Scientist: The target is a phage envelope protein from Bacteroidota: MFTIDQIKAAHEKVKSGADFPNYIQDLINLGVKGYDTIVSDGSVSYLGDNGFAASTEKKYDTLAVAAVANKERFIEFLVMHQDGQTDYYTFCQHAAQCGIAKWRVDIIEMSCTYYDTAENPILIEKIPA

The starting nanobody, numbered sequentially along its chain, is: QVQLVESGGGVVQPGRSLRLSCAASGFTFRNSAMGWYRQAPGKQRELVARISSSGSSINYADSVKGRFTISRDNSKNTMYLQMNSLKPEDTAVYYCAAIRNLPWFGQLFYWGQGTQVTVSS

A model of the two together, with the target as the first chain:
């Protein structure tokens, strides 16, 4: 069973993008299968075997997530964030406004899927191996 | 593998120009923001210029505004830095960087090996 401190330690070892595959391997070695980032409060739930999970603390006061997703607008905000135009909290506010309730990394599939409030997949990104 | 290879550095006299190039491979160049950073001996690496994936948003350090121009050609997977009116203070190793803010991880930088620029008599 893994702890949040073990995951934070693995994350802190990444100094550049070249280190990212080592981070993924560290998560695999800890038994992490994937993780969900919750848009309404910024917490992250890491999932392991046999229903095991460990969650981080809330990062910010609750954001209201729109009931209906707007995929096209979300993609615009995602591109802005990836390009460095917005900080993380601002991106989370934009995601909430666009009806994105969470995103999930699946380490087996090496994918990140963004979901609406009803668990419908809105957008899927591949994570570089 | 992500690879970033700088070229175009050299020794020049004050007031002259150089054009740096950064050839990129191993990732989808057109989806990545890019930047030039520099590091003088004994100093921390600092941002010189940053350009968005489409080229529509550009930022410069105050010390180079009006003298340097960053650009990119997504068809050639290449970023450029045109450096005009060079000063001795511009002497540094210049690094190409690929930059991504990723909701599922955070900020990641990929770095080139650097190219030396020396401005002196």
């Amino acid at each position: 069973m893994f702890t949040i401190d073990q995951i934070k330690a693995a994350h802190e070892k990444v100094k550049s993008g070249a280190d990212f595959p080592n981070y993924i391997q560290d998560l695999i070695n800890l038994g992490v299968k994937g993780y969900d980032t919750i848009v309404s409060d910024g917490s992250v739930s890491y999932l392991g075997d046999n229903g095991f999970a460990a969650s981080t603390e809330k990062k910010y006061d609750t954001l209201a997530v729109a009931a209906v997703a707007n995929k096209e607008r979300f993609i615009e905000f995602l591109v802005m964030h990836q390009d460095g135009q917005t900080d993380y909290y601002t991106f989370c506010q934009h995601a909430a406004q666009c009806g994105i309730a969470k995103w999930r990394v699946d380490i087996i599939e090496m994918s990140c899927t963004y979901y609406d409030t009803a668990e419908n997949p809105i957008l899927i990104e591949k994570i570089p191996a | 593998q992500v690879q970033l290879v700088e070229s175009g550095g050299g020794v020049v006299q004050p007031g002259r120009s150089l054009r740096l190039s950064c050839a990129a491979s191993g990732f989808t160049f057109r989806n990545s923001a890019m930047g030039w950073y520099r590091q003088a001996p004994g100093k921390q690496r600092e941002l010189v210029a940053r350009i968005s994936s489409s080229g529509s948003s550009i930022n410069y350090a105050d010390s180079v505004k009006g003298r340097f121009t960053i650009s990119r050609d997504n068809s050639k997977n290449t970023m450029y830095l045109q450096m005009n009116s060079l000063k001795p203070e511009d002497t540094a190793v210049y690094y190409c960087a690929a930059i991504r803010n990723l909701p599922w991880f955070g900020q990641l930088f990929y770095w080139g090996q650097g190219t030396q620029v020396t401005v002196s008599s």

Colleague: Every structure and outcome here is a computed prediction, with no laboratory measurement behind it.

Scientist: Tell me if S53→N in the binder compromises binding.

Colleague: No, predicted binding is intact, though no better, so S53 stays. This CDR2 serine hydrogen-bonds to target D83. Asparagine rests against D83 and bonds to it through the backbone instead, apparently an even trade.

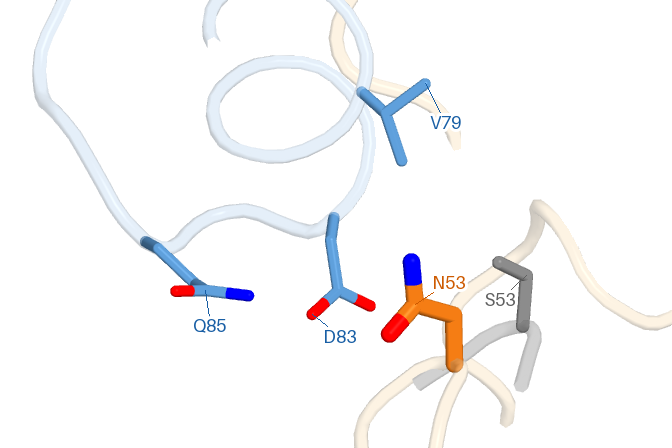
S53→N near target V79, D83 and Q85, with the old side chain gray, the new one orange and target residues blue. Dashes in these pictures mark polar contacts in a single prediction; the text counts only contacts that most of the models share.

Scientist: Is S57→Y bad news for binding?

Colleague: No, the prediction is good news, and this variant becomes the incumbent. Serine at this CDR2 position only grazes target Q85, whereas tyrosine lies against it, probably because the ring has more reach and surface. Elsewhere, binder W111 gains a hydrogen bond to the backbone of target K15, while binder N101 loses one to the backbone of target H81.

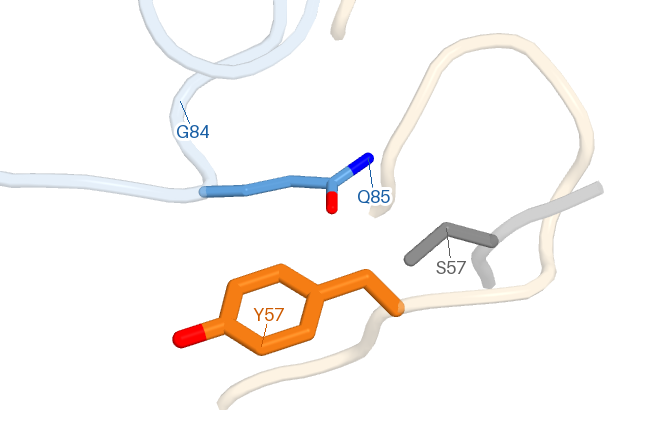
S57→Y beside target G84 and Q85.

Scientist: Is the S52→Y variant a stronger binder than the incumbent, or a weaker one?

Colleague: A far weaker one, as modelled. Binder S52, also in CDR2, only brushes target D83 and Q85. Tyrosine settles against Q85, but binder Y57 loses its contact there and W111 loses its bond to target K15. The two tyrosines may be competing for the same patch.

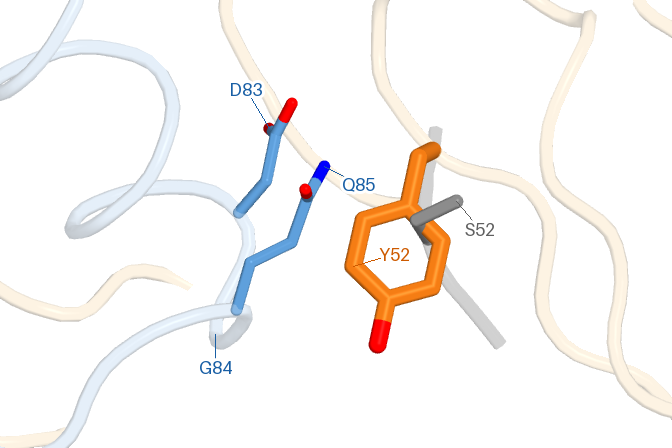
S52→Y beside target D83, G84 and Q85.

Scientist: How does P103→L look for binding?

Colleague: Poor; predicted binding deteriorates sharply. This CDR3 proline nestles among target L78, H81, F91 and W103, and its backbone hydrogen-bonds to that tryptophan. Leucine keeps all of this and also reaches target Y114, so the contacts don't explain the loss. Proline's ring restricts the backbone and may hold the loop in a shape that fits.

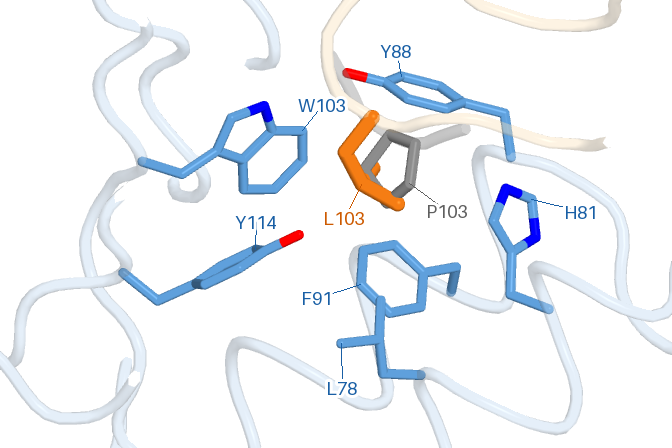
P103→L among target L78, H81, Y88, F91, W103 and Y114.

Scientist: Does S53→E leave binding unchanged?

Colleague: No, computed binding goes down a long way. In the incumbent, S53 bonds to target D83 through both side chain and backbone. Glutamate keeps the backbone bond, loses the other and puts a negative charge beside the aspartate. Since neutral asparagine is tolerated here, repulsion is the likely cause.

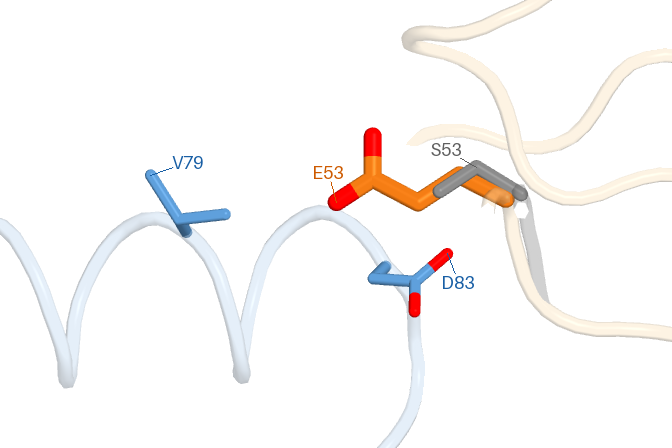
S53→E near target V79 and D83.

Scientist: Tell me if P103→I compromises binding.

Colleague: Yes, predicted binding is compromised. Isoleucine touches the same target residues as proline, plus Y114, but loses the backbone bond to target W103. Next door, binder W104 loses target V105 and P128 while picking up E125. With leucine also faring worse, proline's shape seems to matter more than added hydrophobic bulk.

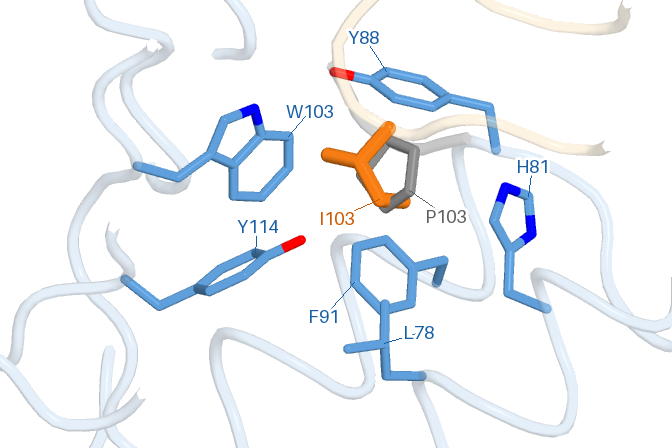
P103→I among target L78, H81, Y88, F91, W103 and Y114.

Scientist: Is R30→S bad news for the binder?

Colleague: Neither good nor bad in the prediction, so the incumbent keeps R30. Neither side chain at this CDR1 position makes lasting contact with the target, which probably explains why removing the charge matters so little.

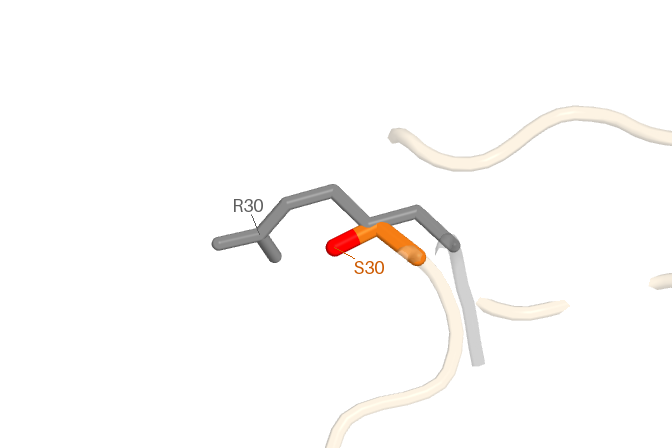
R30→S, with no target residue near enough to draw.

Scientist: Which better describes the I99→N variant, stronger or weaker than the incumbent?

Colleague: Weaker, by a wide predicted margin. Either residue at this CDR3 position only skims target Q82. Binder R100 gains a hydrogen bond to Q82, and W111 loses its bond to target K15. The direct contacts explain little; perhaps isoleucine gives the loop hydrophobic support that a polar amide cannot.

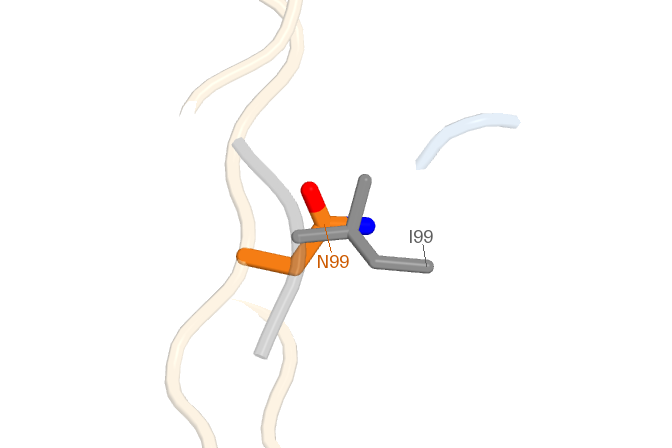
I99→N, with no target residue within drawing range.

Scientist: How do Y57→S and F109→P look together?

Colleague: Poor; modelled binding falls steeply. Returning to serine gives up the contact with target Q85. In CDR3, the backbone of F109 hydrogen-bonds to target S16 and G17. Proline, which has no backbone NH, keeps the G17 bond but merely rests against S16. Undoing the favorable tyrosine probably contributes, but proline is not tried alone, so its share is unknown.

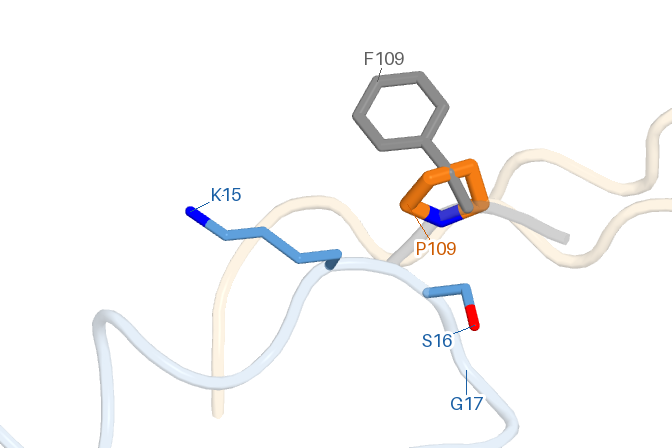
F109→P beside target K15, S16 and G17.

Scientist: Does F105→L leave binding unchanged?

Colleague: No, it is predicted to drop substantially. Binder F105, in CDR3, fits against target H11, V14, F20 and Y23. Leucine retains the backbone bond to H11 and still meets F20 and Y23, but loses the packing with H11 and V14. This aromatic-rich site seems to need the broad face of a ring.

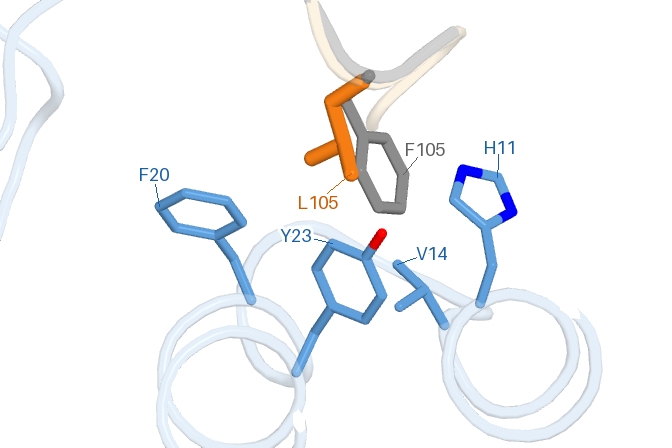
F105→L among target H11, V14, F20 and Y23.

Scientist: Tell me if R100→A with F109→R compromises binding.

Colleague: It doesn't; the pair strengthens predicted binding, and both CDR3 mutations join the incumbent. Binder position 100 has only marginal contact with target Q82 before and after, and R109 makes the same backbone bonds to target S16 and G17 as phenylalanine. The contacts don't account for the gain, and neither mutation can be credited separately.

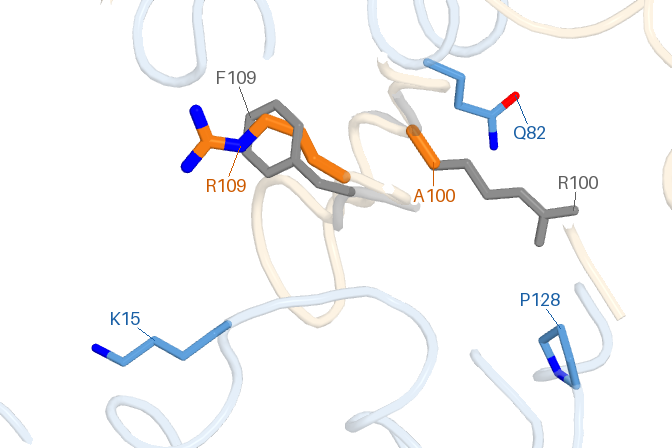
R100→A and F109→R, with target K15, Q82 and P128.

Scientist: Would F105→K be bad news for binding?

Colleague: Yes, very bad news in the model. Of phenylalanine's target partners, lysine keeps only F20, losing V14, Y23 and H11, backbone bond included. Binder A33 also parts from target D83, and binder P103 from target H81. A flexible, charged chain is probably a poor match for this largely nonpolar site.

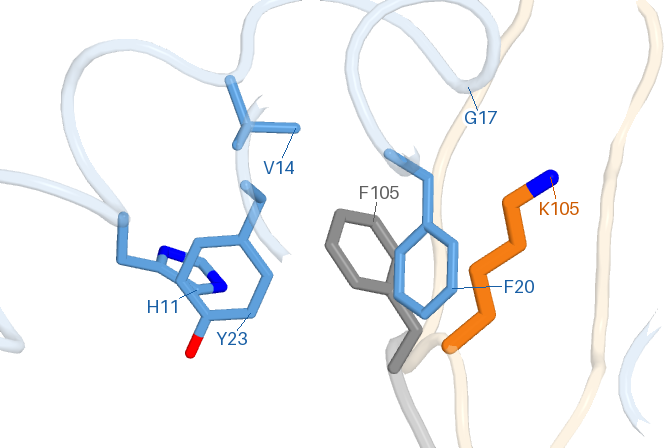
F105→K among target H11, V14, G17, F20 and Y23.

Scientist: Does A100→V make a stronger binder or a weaker one?

Colleague: A weaker one, by prediction. Valine, like alanine, hardly reaches target Q82. However, binder P103 loses its backbone bond to target W103, and binder W111 loses its contacts with target K15 and S16. Branching close to the backbone may nudge CDR3 out of position.

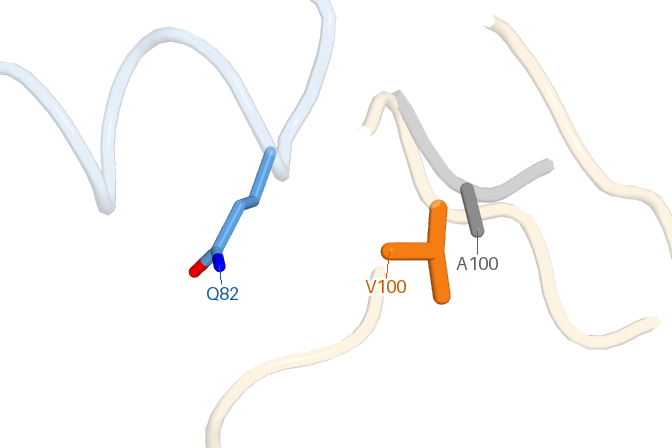
A100→V near target Q82.

Scientist: How does M34→R look for binding?

Colleague: Poor; computed binding deteriorates. Neither residue at this CDR1 position has a stable target contact, yet the interface rearranges. Binder F29, N31 and R50 gain contacts with target P128, V79 and D83 respectively, while binder A33 loses D83 and W111 loses target K15 and S16. This methionine usually points into a nanobody's core, so a charge there may distort the loop.

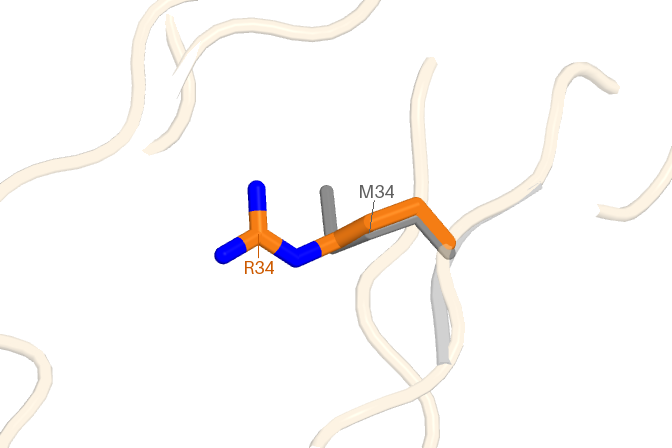
M34→R, with the old binder laid onto the new pose and no target residue close enough to draw.

Scientist: Does A33→P leave binding unchanged?

Colleague: No, predicted binding goes up, making this the incumbent. Both residues sit against target D83, and binder N101 actually loses a backbone-to-backbone bond with target Q82, so no new contact explains the gain. Proline may steady CDR1 in a suitable shape.

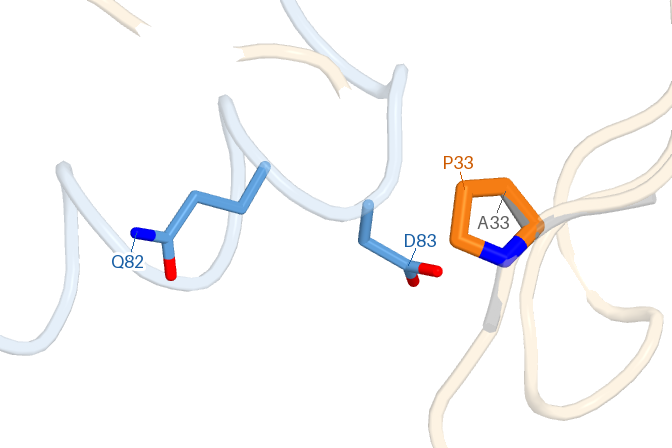
A33→P beside target Q82 and D83.

Scientist: Tell me if S53→D with F105→L compromises binding.

Colleague: Yes, predicted binding is severely compromised, and the pose shifts. Aspartate loses serine's hydrogen bonds to target D83 and brings a like charge close to it. Leucine keeps target V14, F20 and Y23 and the backbone bond to H11, but no longer lies against that histidine. F105→L is harmful alone, and S53→E suggests the acid adds to the damage, though this variant cannot separate them.

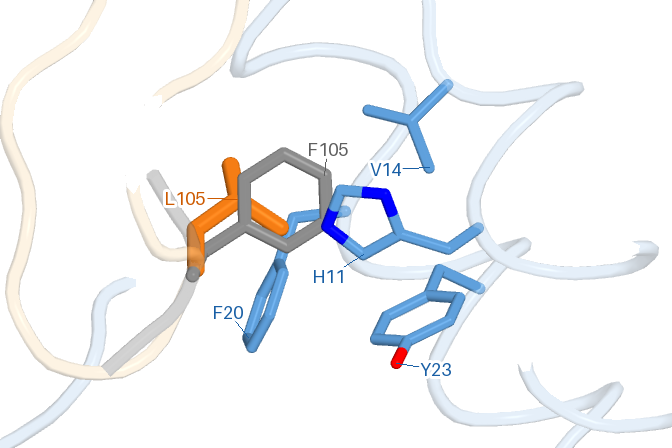
F105→L with target H11, V14, F20 and Y23.

Scientist: Which design ranks best overall?

Colleague: The one carrying A33→P, S57→Y, R100→A and F109→R. It has a confidently modelled interface and is predicted to bind far better than the start.

Its sequence is: QVQLVESGGGVVQPGRSLRLSCAASGFTFRNSPMGWYRQAPGKQRELVARISSSGSYINYADSVKGRFTISRDNSKNTMYLQMNSLKPEDTAVYYCAAIANLPWFGQLRYWGQGTQVTVSS

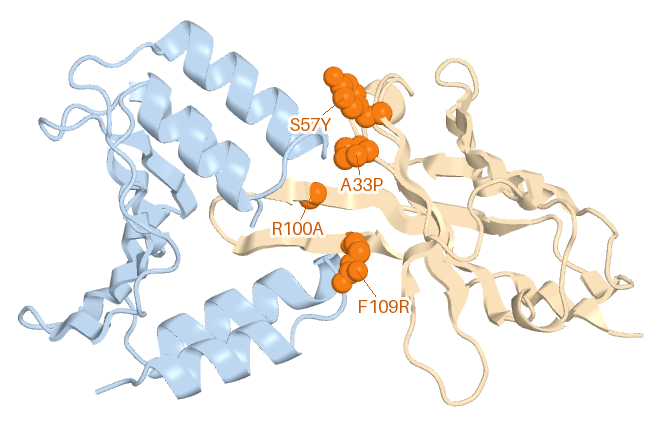
The whole final complex, with the target pale blue, the binder pale orange and side chains that differ from the start as orange spheres.

Scientist: What does this target want from a binder?

Colleague: The predictions favor a CDR3 that presents rings to the target's hydrophobic surface: proline at 103 against target L78, H81, F91 and W103, and phenylalanine at 105 against target H11, V14, F20 and Y23. Between them, binder W104 contacts target F20, V105, C112, I127 and P128, though no variant replaces it. Binder residues 108 to 111 line target K15 to G17, with 109 bonding through its backbone. Arginine there is favored together with alanine at 100.

Around target D83 and Q85, the predictions favor a binder with proline at 33, a small serine at 52, neutral serine or asparagine at 53, and tyrosine at 57.

They disfavor an acid at 53, a second tyrosine at 52, leucine or isoleucine at 103, and leucine or lysine at 105. They also argue against arginine at 34, asparagine at 99 and valine at 100, binder positions that scarcely meet the target but may shape the loops that do.